Student: How does a nanobody grip a site where greasy helix side chains lie among polar groups, beside loops bearing acidic residues? The target is a putative bacterial aspartyl beta-hydroxylase.

Target sequence: MNAAFYPLDDFPPLARLADHCALIQREVAALQAPLLDIDRTDKPHQQVHAELDEHLRQGGSYGWLKGWGAAGGNRDWTQYPLLFQDTPLAPALAALPQTLALLQTLDGIKVASLARLAPHSFLSTHRHPEIRAEGLLQMHLTLSAASEANYAYLNVAGQFHQHQAGSAVIFDGSQDHFVVNASQAPRTILYLEFNKARAGR

Starting nanobody: EVQLLESGGGEVQPGGSLRLSCAASGFNIETYAMSWYRQAPGKQREWVSVINKGGRKSYAESVKGRFTISRDNAKNTLYLQMSSLRAEDTAVYYCAKIENSSKFFRIYWGQGTLVTVKP

A model of the two together, with the target as the first chain:
């Protein structure tokens, strides 16, 4: 029997990460990064990273990837890759040095990224069976959301968590889940996929 | 007071090897994530390698397979073993302590040691 949500305090290193939300918020608020013409839909991480490397080699700037859920990539659902398999991506470390230094103190992080959901946008119900198969869990640390009339939510197996700036949640994305932003402002999170057994120590 | 003192830099031919050391004082290196960064002339400081307090090591893709981070807890010293050096490895190398507690975050830097790989 697997819970939809897990207590943050069961994972002390991640609770400490969440305690530094203000530092992460300040760095991310200063981030100036373009939306790239790279669609991450149905691509393994290594392929996405290779496309990013080629873009940089051609003189481009590091930036946000288009997500899934729209033909040619979803401009309303974007991700900014930070770290893969405990290793920072070099351009992200250059752009967000203190955030990446925080992430480097952790162990067992498969994926870390910023994820941004535009106003009046959603991702339909989906599941990631690899989360359970690989012994992982996911975390959302909300960095920014609408200050008034905030209607941004994660739902996992019928249970809601509201994305409020500074809030954090750990969940099992192998179950049905969706996200919605019915607010007038974008919602940005720090997103992690982490090894359940290693990241709690 | 935290102090980090790098040494072991110098000039080397391409393909050569160097070992950098970082003598730490004022704290026990085994209880923190310790890192190497480098800065080439006219460029931003970039991350090279980290060893977290659990001993897990990670490397920037550009140095993976050529550099090895390690530490000697008894000597309170962090190391970077560099091999197969290339001209693009020329930089000032910095040791860093990453302090991360629930109330406090800070990166402490050493003064750096210069590595020059001749063209």
């Amino acid at each position: 029997m697997n819970a939809a949500f897990y207590p943050l305090d069961d994972f002390p290193p991640l609770a400490r990460l969440a305690d530094h939300c203000a530092l992460i918020q300040r760095e991310v608020a200063a981030l100036q990064a373009p939306l790239l013409d790279i669609d991450r839909t149905d691509k393994p991480h290594q392929q996405v990273h290779a496309e990013l490397d080629e873009h940089l080699r051609q003189g481009g700037s590091y930036g946000w990837l288009k997500g899934w859920g729209a033909a040619g990539g979803n401009r309303d659902w974007t991700q900014y890759p930070l770290l893969f398999q405990d290793t920072p991506l070099a351009p992200a470390l250059a752009a967000l040095p203190q955030t990446l230094a925080l992430l480097q103190t952790l162990d067992g992080i498969k994926v870390a990224s910023l994820a941004r959901l535009a106003p009046h946008s959603f991702l339909s119900t989906h599941r990631h069976p690899e989360i359970r198969a690989e012994g992982l869990l996911q975390m959302h640390l909300t960095l920014s959301a609408a200050s008034e009339a905030n209607y941004a939510y994660l739902n996992v197996a019928g249970q809601f968590h509201q994305h409020q700036a500074g809030s954090a949640v750990i969940f099992d994305g192998s179950q049905d889940h969706f996200v919605v932003n019915a607010s007038q402002a974008p919602r940005t999170i720090l997103y992690l996929e982490f090894n359940k057994a290693r990241a709690g120590r | 007071e935290v102090q980090l003192l790098e040494s072991g830099g110098g000039e080397v031919q391409p393909g050569g090897s160097l070992r950098l050391s970082c003598a730490a004082s004022g704290f026990n290196i085994e209880t923190y994530a310790m890192s190497w960064y480098r800065q080439a002339p006219g460029k931003q400081r970039e991350w090279v390698s980290v060893i977290n307090k659990g001993g897990r090591k990670s490397y920037a893709e550009s140095v993976k397979g050529r550099f090895t981070i390690s530490r000697d807890n008894a000597k309170n010293t962090l190391y970077l073993q560099m091999s197969s050096l290339r001209a693009e490895d020329t930089a000032v190398y910095y040791c860093a302590k990453i302090e991360n507690s629930s109330k406090f975050f800070r990166i402490y830097w050493g003064q750096g040691t210069l590595v020059t790989v001749k063209p």

Tutor: It has to cover nonpolar surface while finding partners for the polar groups it buries. All structures and binding outcomes here are computed, not measured. Numbering runs sequentially along each chain, with no antibody scheme. Each round mutates the best nanobody so far, called the reference, and is compared with it.

Student: What does F104L, in CDR3, do?

Tutor: Predicted binding is essentially unchanged. Either side chain only grazes target H20, so the ring seems to contribute little. Binder W47 loses its contact with target Q104, and the start remains the reference.

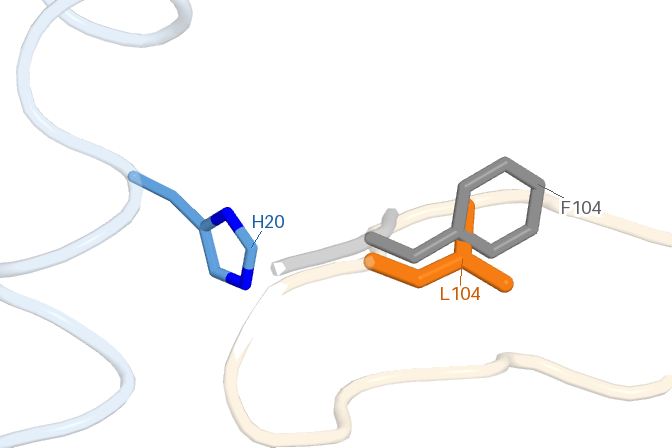
F104L beside target H20, with the old side chain gray, the new one orange and target residues blue. Each close-up shows one of several predicted models, with close polar atoms joined by dashes; the text counts only contacts that most of the models share.

Student: And N100Y, in the same loop?

Tutor: It is predicted to weaken binding greatly. Binder N100 hydrogen-bonds to target H20 and T105 and rests against L102 and T105. With tyrosine, no reliable bound arrangement emerges, perhaps because the ring is too large for that space.

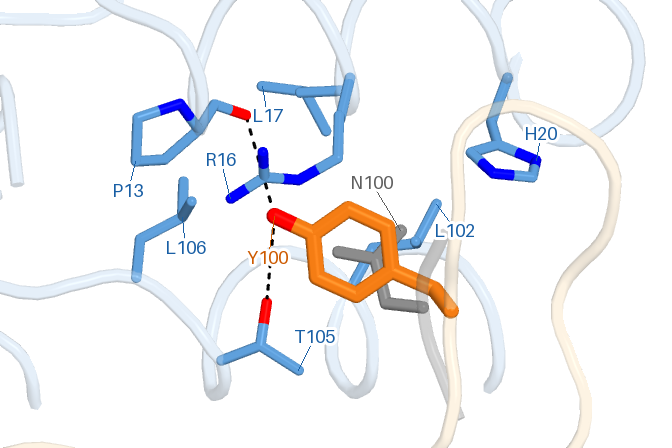
N100Y among target residues including R16, H20, L102 and T105.

Student: What about N100R with Y59V in CDR2?

Tutor: Predicted binding is sharply reduced, and the nanobody cannot be placed with confidence. Binder Y59 only brushes target T87, so I suspect the long arginine crowds the space N100 fills, though the two mutations aren't separated.

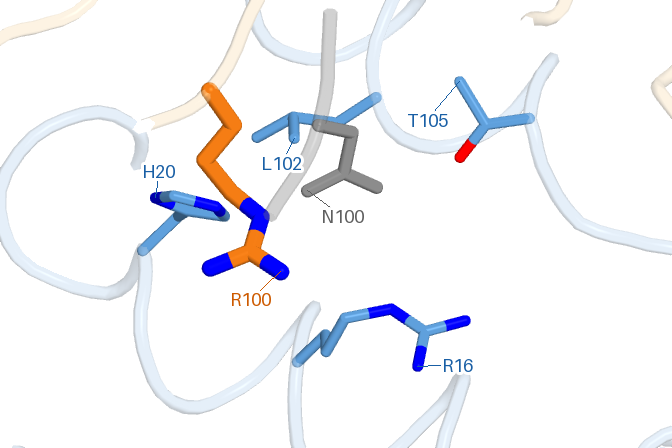
N100R laid onto the reference pose, with target R16, H20, L102 and T105.

Student: Suppose N100Y comes with V50S, in CDR2?

Tutor: Again, predicted binding is far weaker, with no trustworthy complex. Binder V50 normally lies against target Q104, but N100Y alone causes a large loss, so this says little about serine.

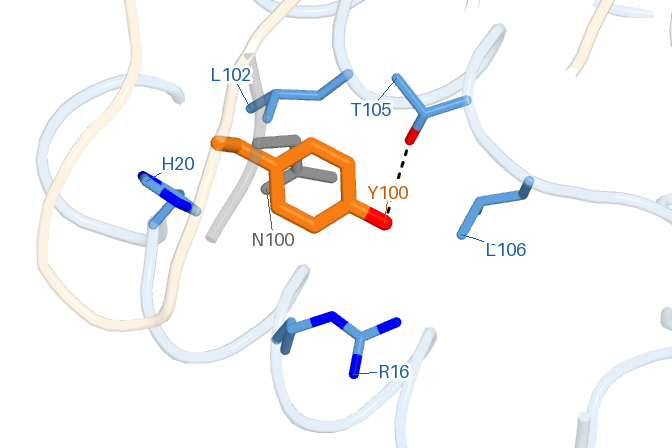
N100Y with target R16, H20, L102, T105 and L106.

Student: How does F105G, in CDR3, fare?

Tutor: It is predicted to weaken binding severely. Binder F105 nestles among target H20, L23, Q98, A101 and L102, all in helices. Glycine leaves the docking uncertain, probably because that patch loses its cover and the loop becomes more flexible.

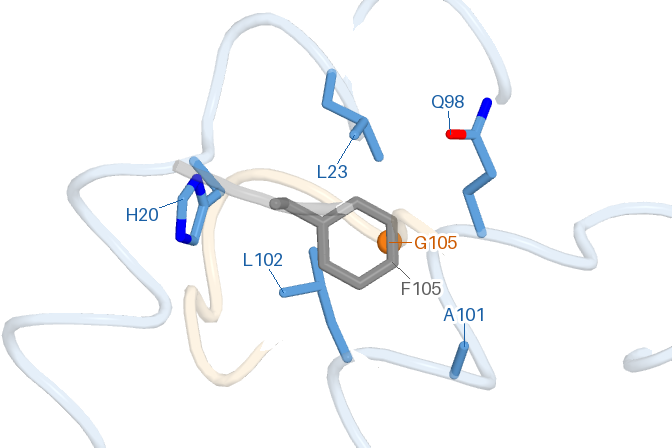
F105G laid onto the reference pose, with target H20, L23, Q98, A101 and L102.

Student: And V50A together with S102L in CDR3?

Tutor: Predicted binding is much reduced, and no dependable complex forms in the model. Alanine offers less surface to target Q104, while binder S102 only skims target R16, D19 and H20. Those contacts don't explain so large a loss or single out either mutation.

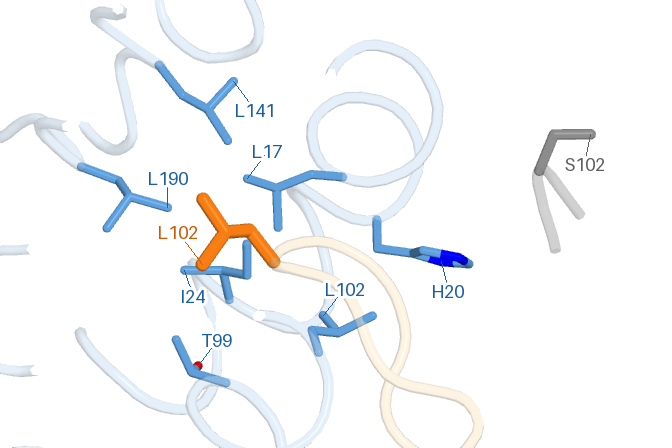
S102L laid onto the reference pose, with target residues including L17, H20, I24 and L102.

Student: What happens with N52R and K57I, both in CDR2?

Tutor: The pair is predicted to strengthen binding and enters the reference. Binder N52 hydrogen-bonds to the backbone of target L106. Arginine reaches the backbones of target D86, Q104 and L106, and lies against D86 and D107. Its long side chain, tipped with hydrogen-bond donors, suits backbone carbonyls in acidic surroundings.

Meanwhile, binder R56 shifts its packing from target D86 to D107 and R198, and binder N100 stops packing against target T105. Neither residue at binder position 57 makes a lasting contact, so R52 is the likelier contributor, but no variant isolates it.

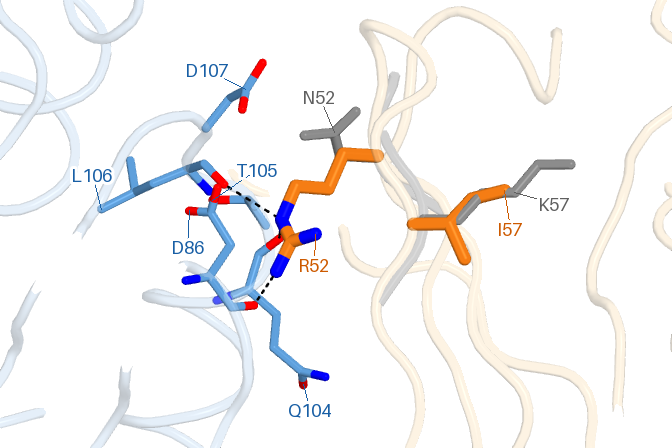
N52R and K57I with target D86, Q104, T105, L106 and D107.

Student: On that background, what does V50N do?

Tutor: It leaves predicted binding about level, so V50 stays. Asparagine sits against target Q104, which valine now scarcely reaches. Binder R52 gains a salt bridge to target D86 and binder R56 packs there again, but binder S58 loses its hydrogen bond to that residue's backbone. These changes may cancel.

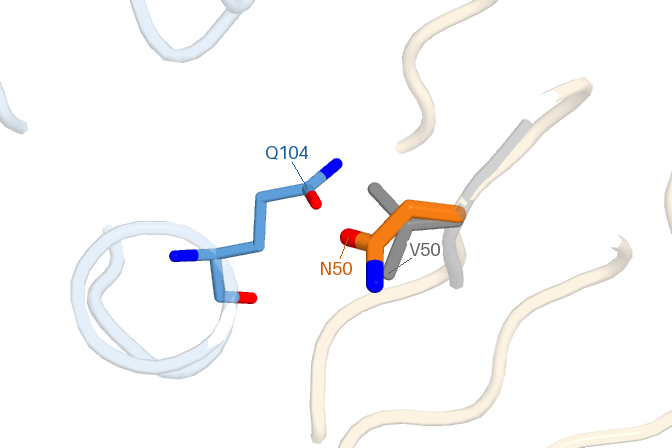
V50N beside target Q104.

Student: And R56G, also in CDR2?

Tutor: Predicted binding is improved, making this the reference. Binder R56 forms a salt bridge with target D107 but also presses against target R198, another positive charge. Glycine gives up both and hardly meets D107. Relief from repulsion or crowding plausibly outweighs the lost bridge.

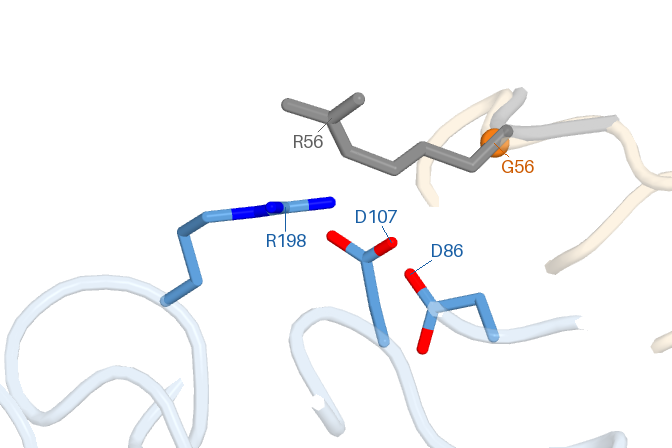
R56G with target D86, D107 and R198.

Student: What about S102R with F104Y?

Tutor: There is no appreciable change in predicted binding, and neither is kept. Where serine makes glancing contact, binder R102 lies against target R16 and D19 and forms a salt bridge with D19. Binder Y104, like phenylalanine, only grazes target H20. An exposed salt bridge may barely repay the cost of shedding water.

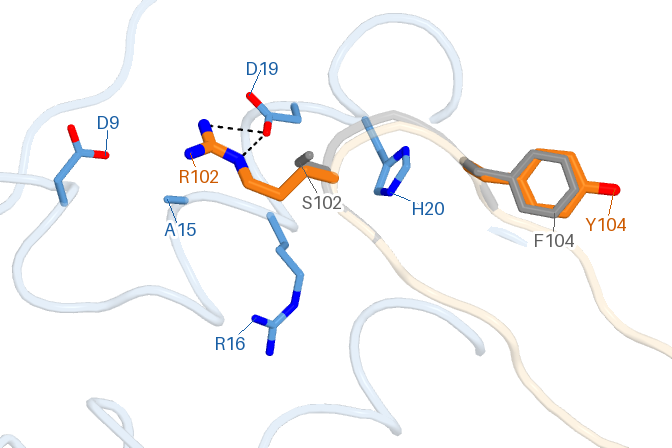
S102R and F104Y with target D9, A15, R16, D19 and H20.

Student: How does N100V turn out?

Tutor: It is predicted to strengthen binding, and joins the reference. Valine gives up asparagine's hydrogen bonds to target H20 and T105, keeps the contact with L102 and adds packing against T105. Taken with the tyrosine and arginine rounds, this suggests a tight space where compact, nonpolar packing is worth more than those bonds.

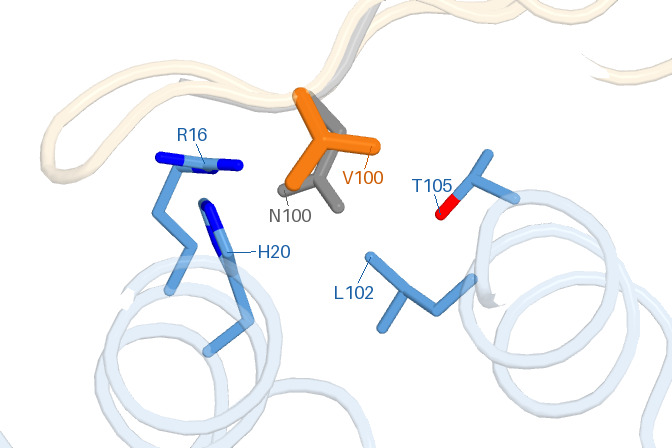
N100V with target R16, H20, L102 and T105.

Student: And nearby, I98H?

Tutor: Predicted binding holds about steady, so I98 remains. Isoleucine rests on target T105. Histidine does too, adding packing and a backbone hydrogen bond at target A101, while binder V100 reaches target R16. However, binder Y37 loses its hydrogen bond to target Q104, which may offset the gains.

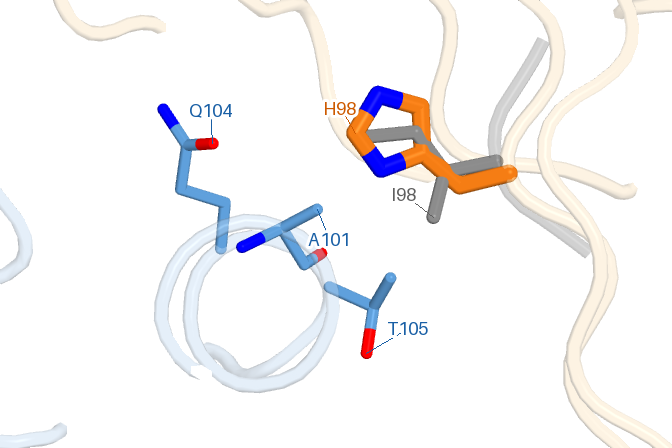
I98H with target A101, Q104 and T105.

Student: What do G56M and S102T do together?

Tutor: They are predicted to weaken binding, and the reference stands. Methionine adds contact with target D107, while threonine, like serine, only skims target R16, D19 and H20. Binder K53 also comes near target R16, a like charge. That repulsion, or greasy bulk against an aspartate, could be responsible, but neither mutation is tested alone.

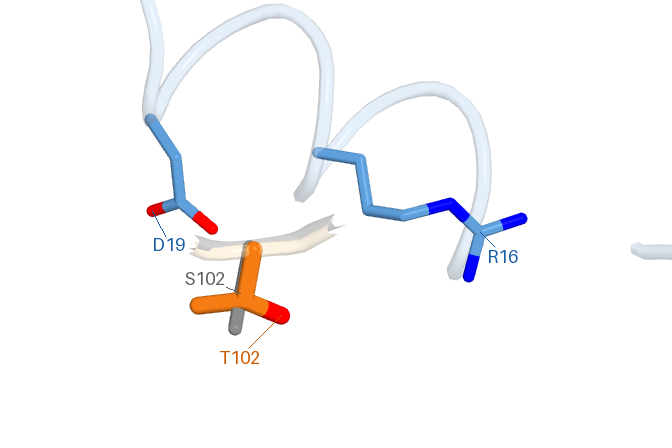
S102T with target R16 and D19.

Student: What if V100N is combined with F105S?

Tutor: Predicted binding is greatly reduced, with no convincing placement on the target. Both original side chains lie against target L102, and both become polar. Earlier references dock with N100, so losing the F105 ring probably matters more, in line with F105G.

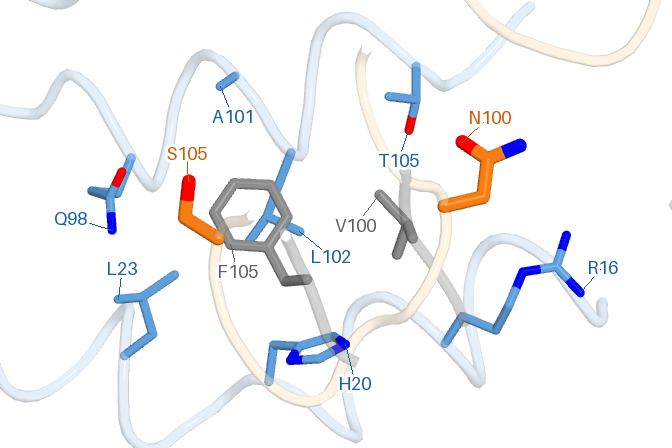
F105S and V100N laid onto the reference pose, with target residues including H20, L23, A101, L102 and T105.

Student: And I107V, in CDR3?

Tutor: Predicted binding is about the same, so I107 stays. Isoleucine leans on target A101, which the shorter valine hardly reaches. That contact appears to be minor.

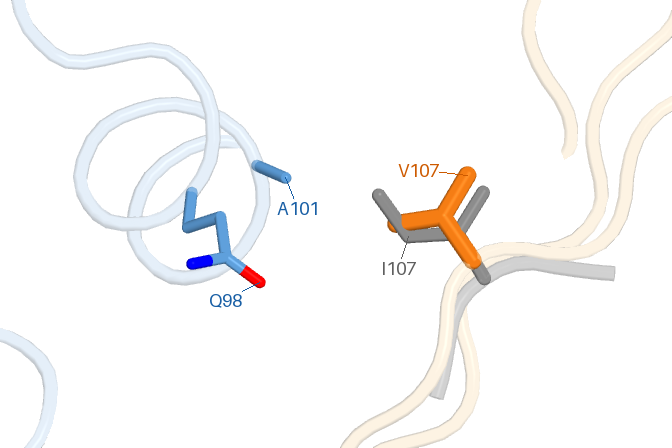
I107V with target Q98 and A101.

Student: Which design ranks best overall?

Tutor: The one carrying N52R, K57I, R56G and N100V. Its predicted binding is greatly improved over the start, and its interface is modelled with confidence.

Final sequence: EVQLLESGGGEVQPGGSLRLSCAASGFNIETYAMSWYRQAPGKQREWVSVIRKGGGISYAESVKGRFTISRDNAKNTLYLQMSSLRAEDTAVYYCAKIEVSSKFFRIYWGQGTLVTVKP

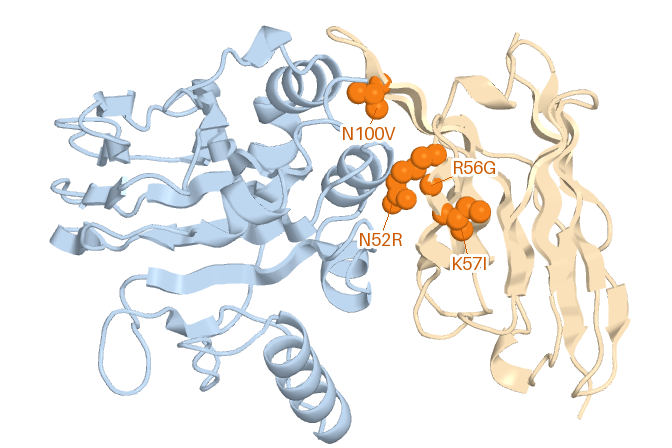
The whole final complex, with the target pale blue, the binder pale orange and side chains that differ from the start as orange spheres.

Student: So what does this target want from a binder?

Tutor: Against the helices, the predictions favor nonpolar side chains of matching size: aromatic binder F105 on the patch around target H20, L23 and L102, and compact binder V100 against target L102 and T105. At the acidic loops they favor a long hydrogen-bond donor, binder R52, reaching the target backbone. Binder A33, W47, I98 and I107 add packing, while Y37, S58 and the S101 backbone add hydrogen bonds.

They favor glycine at binder position 56, near target D107 and R198, and show no clear reward for extra contacts at binder positions 50, 98 or 102. They argue against long side chains at 56 and, most strongly, against bulk at 100 or removing the ring at 105.